The target is a phosphate ABC transporter substrate-binding protein from Thalassotalea.

Target sequence: MRNVKGLLILVLWLFAPLSWGQEDMVVVMSKGTPIQTLSKSEVIDIFMGKYTAFPNGELAIAVELSGEPEIRQLFYKKLINRSLASVNAYWARLKFSGRKRSVVDQDSVGEVIAYLEKNPLAIGYIPISSLNDSLKVVYRLNE

Starting binder: EEELLEYFGAENEEELYERLADRMLEHFKDFVRDFGLEEYIDKSDEELRKDDEKYVRKAFEEGKAEELVEALSQ

This is the structural model for those sequences.
Amino acid sequence: MRNVKGLLILVLWLFAPLSWGQEDMVVVMSKGTPIQTLSKSEVIDIFMGKYTAFPNGELAIAVELSGEPEIRQLFYKKLINRSLASVNAYWARLKFSGRKRSVVDQDSVGEVIAYLEKNPLAIGYIPISSLNDSLKVVYRLNE
Amino acid sequence: EEELLEYFGAENEEELYERLADRMLEHFKDFVRDFGLEEYIDKSDEELRKDDEKYVRKAFEEGKAEELVEALSQ
């Protein structure tokens, strides 16, 4: 009996998810938003909690894809080159120190889209394949 | 447990928590520097480290330490 068969099963598991999550990501808002585009640094400032408002002074509501960890991981890897574990440790620490983040958690891309459609000052991220006519791209990852 | 002690150079669980808290503080300060959050931090390093130790203990007690260890092993 060879040990190679058990190793092959393990290796197949390791490779299965590699192809998904390479799709372009977009940062989006409702088309009803007064915001046109944001720089990379402005997106970072909002999602990392430096600013709770857009450059125009209106309050920003960051929408987090808490229920889609693979998409969330890709977003932060492309935005700030940090692992999801690293980002979670940062936010856990801020929460523990009493700092509050203006964040809405959503379980799915569909819920993010629905929230954005109802809230013009909400900002979220989705795969470009999920984009629809109700949304405006304010920043494109991978540029 | 014993593998974590060796990796972090700790002799016991208490020392492990202290070393993880030190790394968590270092990790947090890197983020604060990278994102310019210094003006929003009103606690001393010692106070922050004590907060981090509490968080580390809670993560281990609840069985949720794996993600934290992954973040701090990078």
């Amino acid at each position: 009996m060879r040990n190679v068969k058990g190793l092959l099963i393990l290796v197949l598991w390791l490779f299965a998810p590699l192809s998904w999550g390479q799709e372009d990501m977009v940062v989006v808002m409702s088309k009803g938003t007064p915001i046109q585009t944001l720089s990379k640094s402005e997106v970072i400032d909002i999602f990392m909690g430096k600013y709770t408002a857009f450059p125009n002074g209106e309050l920003a509501i960051a929408v987090e894809l808490s229920g889609e960890p693979e998409i969330r991981q890709l977003f932060y890897k492309k935005l700030i080159n940090r692992s999801l574990a690293s980002v979670n440790a940062y936010w856990a620490r801020l929460k523990f120190s009493g700092r509050k983040r203006s964040v809405v958690d959503q379980d799915s891309v569909g819920e993010v889209i629905a929230y954005l459609e109802k809230n013009p000052l909400a900002i979220g991220y989705i795969p470009i394949s999920s984009l629809n006519d109700s949304l405006k791209v304010v920043y494109r990852l991978n540029e | 447990e014993e593998e974590l002690l060796e990796y972090f150079g700790a002799e016991n669980e208490e020392e492990l928590y202290e070393r993880l808290a030190d790394r968590m503080l270092e990790h947090f300060k890197d983020f604060v520097r990278d994102f310019g959050l210094e003006e929003y931090i009103d606690k001393s390093d010692e106070e922050l480290r004590k907060d981090d130790e509490k968080y580390v203990r809670k993560a281990f007690e609840e069985g949720k330490a794996e993600e934290l260890v992954e973040a701090l092993s990078q």

All structures and binding effects here are computed, and only experiments could confirm them.

We begin with K43->R/Y55->Q, which is predicted to weaken binding. The binder's loop residue K43 has no lasting contact, but Y55, in helix 3, rests on the target's A92 and F96. The candidate has no reliable pose, perhaps because polar glutamine makes a poor cover for that hydrophobic patch. We keep the starting design as the template, our best design so far.

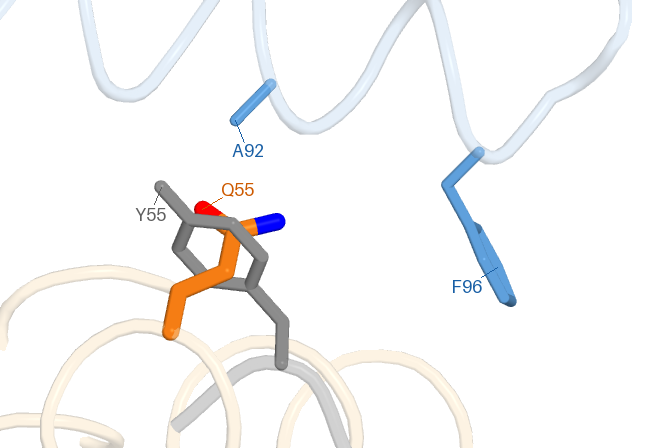
Y55->Q beside target A92 and F96, with the old side chain gray, the new one orange and target residues blue. The close-ups each come from a single predicted structure, whose polar contacts are dashed; some don't hold up in repeat predictions, and the text doesn't count them.

K64->R leaves predicted binding about the same. Neither positively charged side chain holds a steady contact from this loop. The binder's Y40 does pick up the target's K50 and the backbone of Y51, but to no clear benefit, so the template stays.

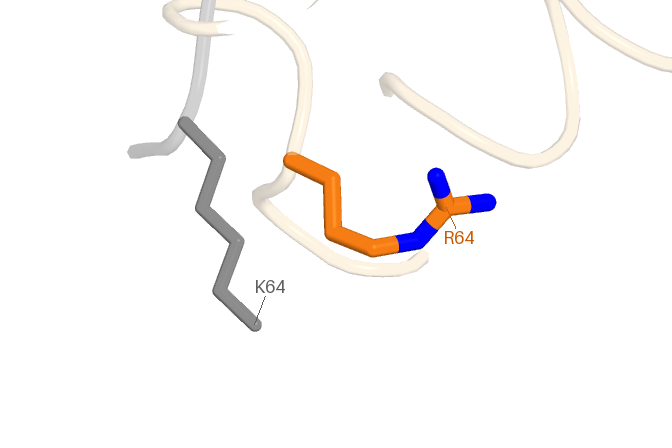
K64->R, with no target residue near enough to draw.

With L25->N/F31->W/Y40->D, the binder is less likely to bind, by the model. F31, in helix 2, sits among the target's M48, R82, S86, V87 and Y90, loop residue Y40 leans on the target's R99, and L25 makes no steady contact. No dependable pose emerges. Extra bulk at 31 or the missing ring at 40 could be responsible.

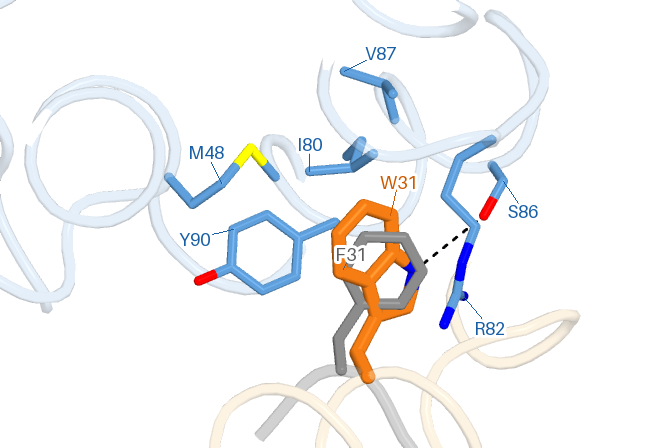
F31->W among target M48, I80, R82, S86, V87 and Y90.

The combination K29->L/Y40->F/D45->E is predicted to strengthen binding. Binder positions 29 and 45 stay clear of the target, while F40 keeps target R99 and adds K50. A nonpolar ring suits the long carbon stems of those charged residues. The binder's F31, Y55 and A59 also gain target I80, S97 and F96, respectively. We cannot credit one swap, and all three enter the template.

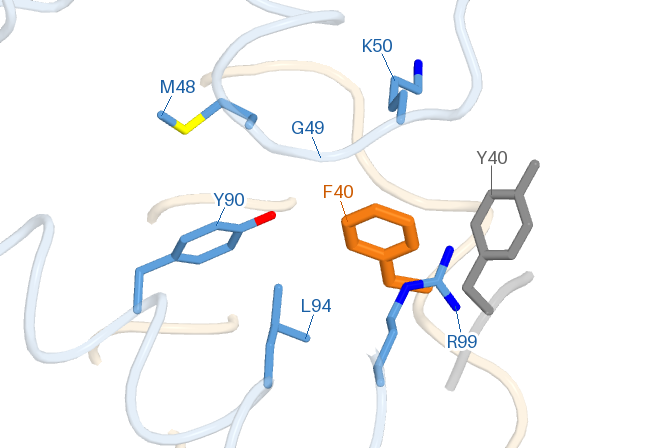
Y40->F near target K50, Y90, L94 and R99.

Next comes L25->E/F28->G/E39->Y, and the model finds it far less likely to bind. In the template, L25 grazes target R93, F28 lies against target Y90 and R93, and E39 touches target K50. The candidate cannot be placed with confidence. Glycine is a natural suspect, since it removes a packing ring and tends to loosen a helix.

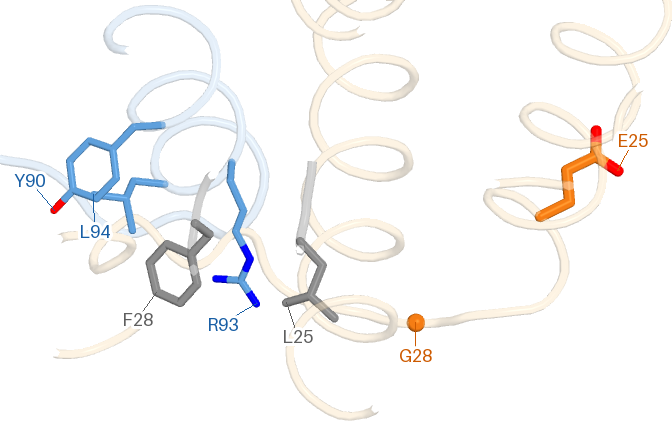
F28->G and L25->E laid onto the template's pose, near target Y90, R93 and L94.

K64->S/A71->Y is predicted to weaken binding sharply. In the current template, K64 reaches target F96, and A71, in helix 4, sits against target N88. Again there is no trustworthy pose. Where an alanine makes contact, the helices are close together, so tyrosine may simply not fit.

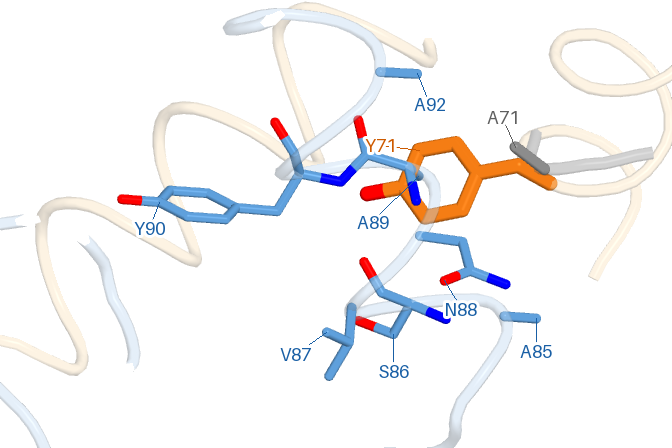
A71->Y laid onto the template's pose, beside target A85, N88 and A89.

For F28->Y/F40->L, predicted binding hardly moves. The binder's Y28 meets target Y90 and R93 just as phenylalanine does, and L40 holds target R99 but gives up K50. Some contacts with target F96 and S97 also go. These hydrophobic replacements seem tolerated, but we keep the template.

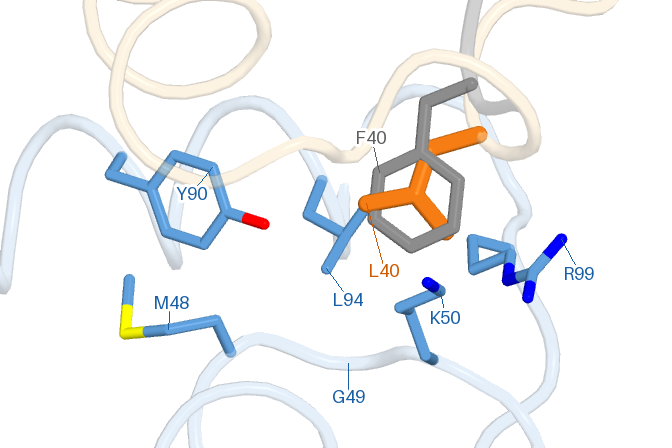
F40->L near target K50, Y90, L94 and R99.

The model rates D34->S/F40->N as less likely to bind. The binder's D34, in helix 2, forms a salt bridge with target R82, which neutral serine only brushes. N40 loses target K50 but hydrogen bonds to Y90, R99 and the backbone of M48. Those bonds apparently do not repay the lost charge pair and ring, perhaps because polar groups must give up water to form them.

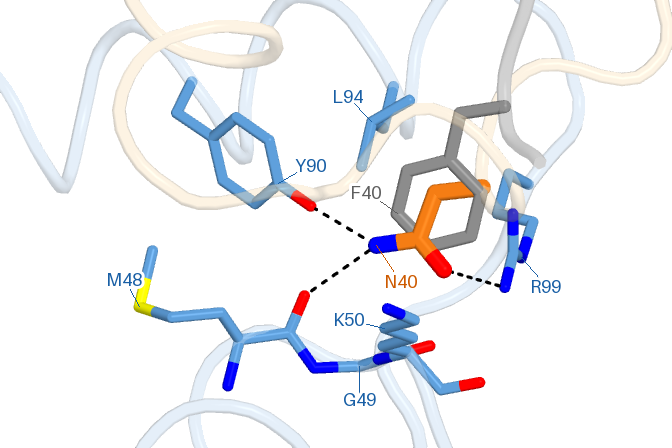
F40->N near target M48, K50, Y90 and R99.

D34->W/L68->M makes binding much less likely, by the model. Tryptophan cannot keep the salt bridge to target R82, and methionine replaces a helix 4 leucine that touches target F96. No convincing pose is found. Both candidates that remove D34 fare worse, which suggests the charge matters, though each carries a second swap.

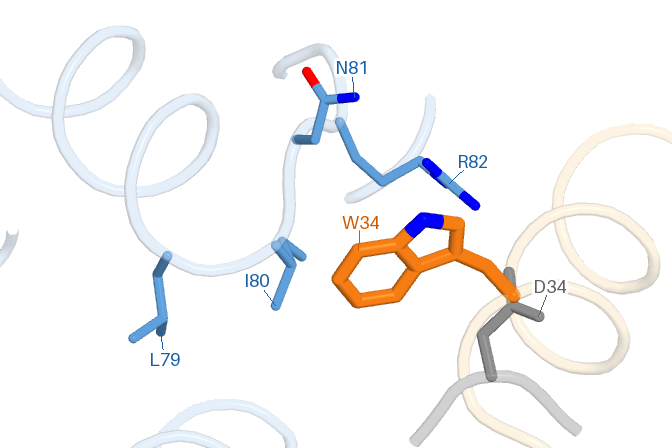
D34->W near target L79, I80, N81 and R82.

Now take F31->A/L37->V/L48->Q, predicted to weaken binding severely. The binder's F31 and loop residue L37 together cover target M48 and Y90, with F31 also reaching I80 and L37 reaching K50. The binder's L48 only skims target R93. The pose becomes uncertain, plausibly because shrinking two neighboring side chains hollows out the hydrophobic center of the interface.

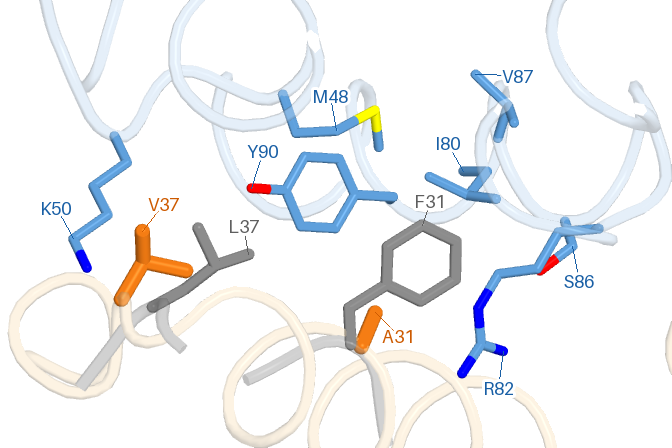
F31->A and L37->V near target M48, K50, I80 and Y90.

The single swap D30->Y is predicted to weaken binding. Both side chains only graze target R82 from helix 2, and the binder's F40 loses target K50. The contacts explain little, though a negative charge near that arginine may help even without a salt bridge.

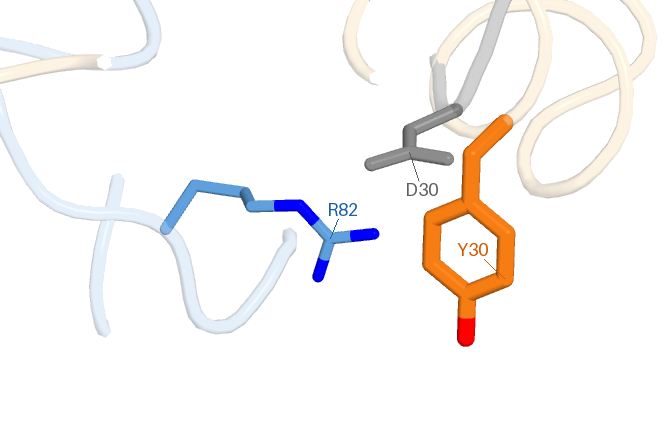
D30->Y beside target R82.

With F31->I alone, the binder is more likely to bind, by the model. Isoleucine keeps target M48, R82 and Y90 but lets go of I80, S86 and V87. Meanwhile, the binder's F28 and F40 both gain target L94, although a few other contacts fade. The smaller residue may let its neighbors settle better, so touching more is not always an advantage. I31 joins the template.

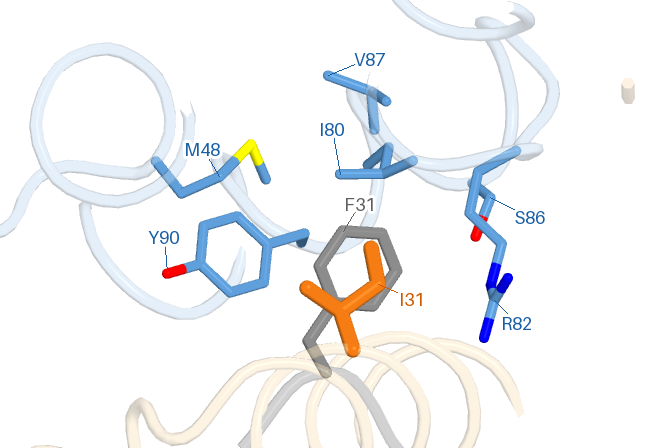
F31->I among target M48, I80, R82, S86, V87 and Y90.

I31->W/Y55->W is predicted to weaken binding. W31 regains target I80, S86 and V87 and hydrogen bonds to S86, while W55 adds target S97 to F96. However, the binder's F28, F35 and L37 lose target L94, I44 and M48, respectively. The larger rings may be displacing their neighbors from hydrophobic partners.

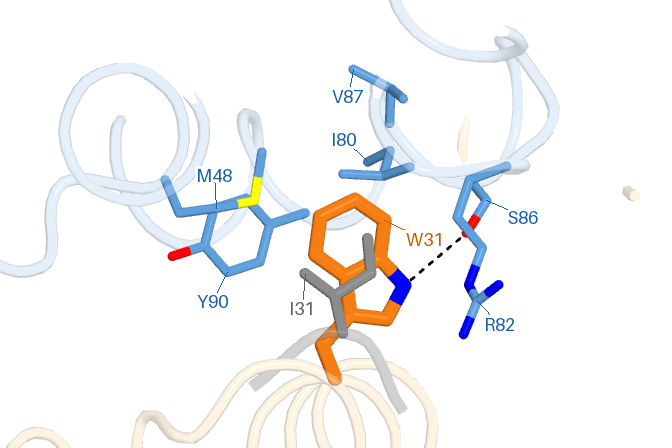
I31->W among target M48, I80, R82, S86, V87 and Y90.

By the model, F28->Y/Y55->L/Q74->N is less likely to bind. The binder's Y28 and F40 both lose target L94, and the shorter N74, at the chain's end, scarcely reaches target A85. L55 keeps target F96 and adds S97, and the binder's E67 gains a salt bridge to target K95. The losses may outweigh these gains, but we cannot separate the swaps.

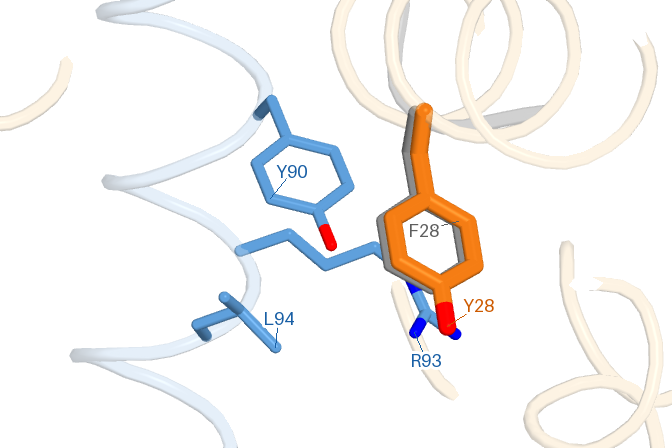
F28->Y near target Y90, R93 and L94.

For I31->Y/L72->M, the prediction is stronger binding. Y31 keeps target M48, R82 and Y90 and adds hydrogen bonds to S86 and the backbone of V87, so its hydroxyl seems well matched to the polar edge of this site. The binder's H27 also gains the target's S86 backbone and Y90. Position 72 only grazes target A89 either way, making tyrosine the likelier contributor, and we carry both forward.

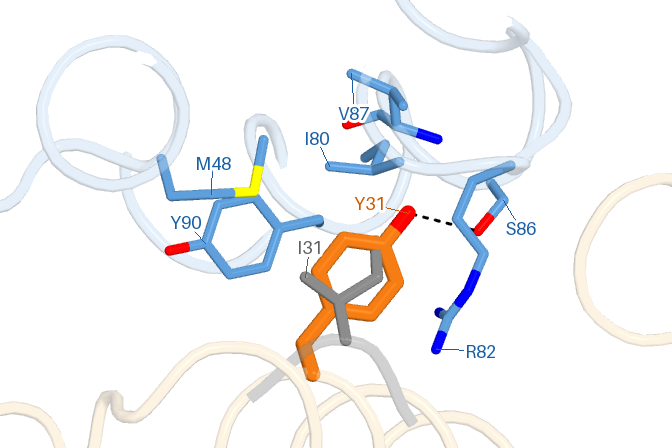
I31->Y among target M48, I80, R82, S86, V87 and Y90.

F40->I/Y55->W/K58->Y is predicted to weaken binding. I40 holds target K50 and R99 but loses L94. W55 reaches the same target A92 and F96 as tyrosine, and Y58 settles against F96 while the binder's K54 comes away from it. The added aromatic bulk may just trade one contact for another.

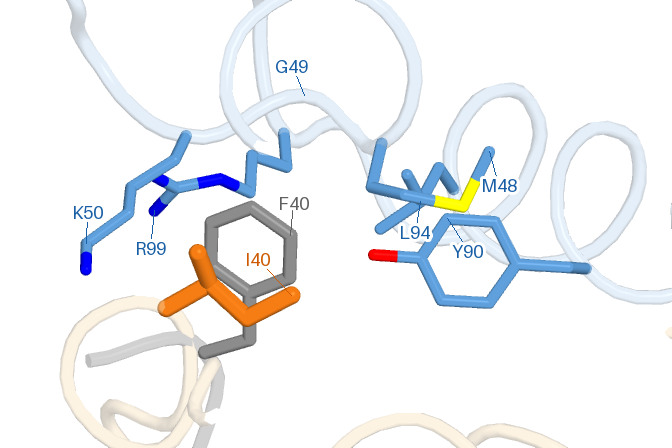
F40->I near target K50, Y90, L94 and R99.

With Y55->L/K64->R/E67->N, the binder becomes more likely to bind, by the model. L55 keeps target F96 and exchanges A92 for R93, while R64 has no steady partner. In helix 4, N67 preserves the hydrogen bond to target N88 and adds one to the backbone of A85, something an amide can donate and a charged glutamate cannot. R64 alone was neutral earlier and L55 appeared in a weaker candidate, so N67 is a plausible but unproven contributor. We adopt all three.

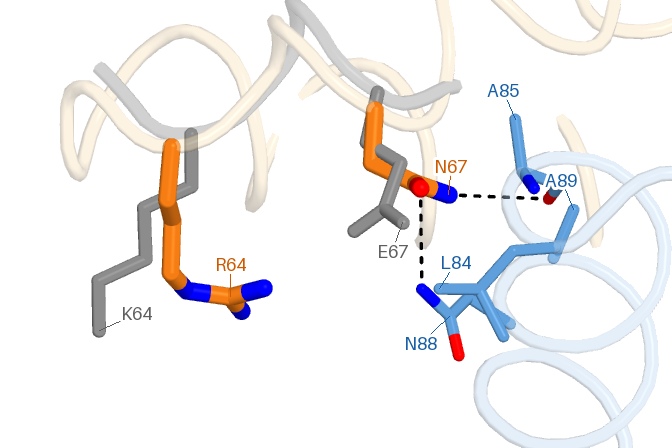
E67->N and K64->R near target L84, A85, N88 and A89.

That gives us the best design overall, K29->L/F31->Y/Y40->F/D45->E/Y55->L/K64->R/E67->N/L72->M. It has a confidently modelled interface and is predicted to bind far more strongly than the start.

Final binder: EEELLEYFGAENEEELYERLADRMLEHFLDYVRDFGLEEFIDKSEEELRKDDEKLVRKAFEEGRAENLVEAMSQ

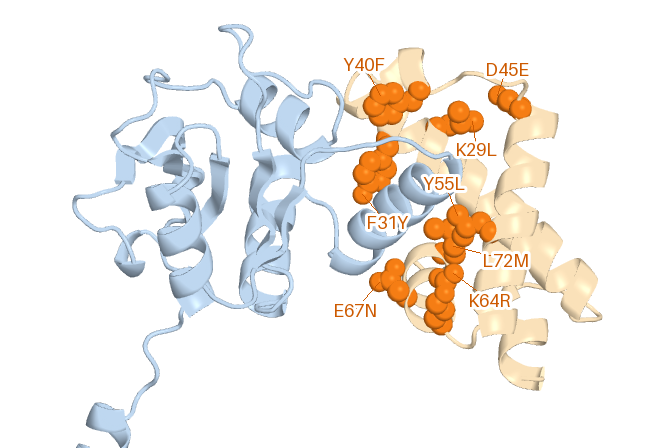
The final complex, with the target pale blue, the binder pale orange and the changed side chains as orange spheres.

So what does this target want? The predictions favor a hydrophobic center on and just after the binder's helix 2. Position 31 covers target M48 and Y90, where isoleucine serves well and tyrosine also hydrogen bonds to S86 and V87. Around it, the favored binder residues are F28 against target R93, F35 against I44 and I80, L37 against K50 and Y90, and F40 against K50, L94 and R99. Further along, leucine or tyrosine at binder position 55 covers target F96.

At the rim, the best design pairs its D34 and D52 with target R82 and R93, its H27 with target S86, and its N67 with target A85 and N88. D52 and H27 were never varied, so their value is inferred from contacts alone.

The predictions argue against tyrosine at binder position 30. With less certainty, because these swaps came in groups, they also disfavor tryptophan at 31 or 55, stripping the side chains at 28 or 31, small polar residues at 40, losing the acid at 34, and bulk at 71.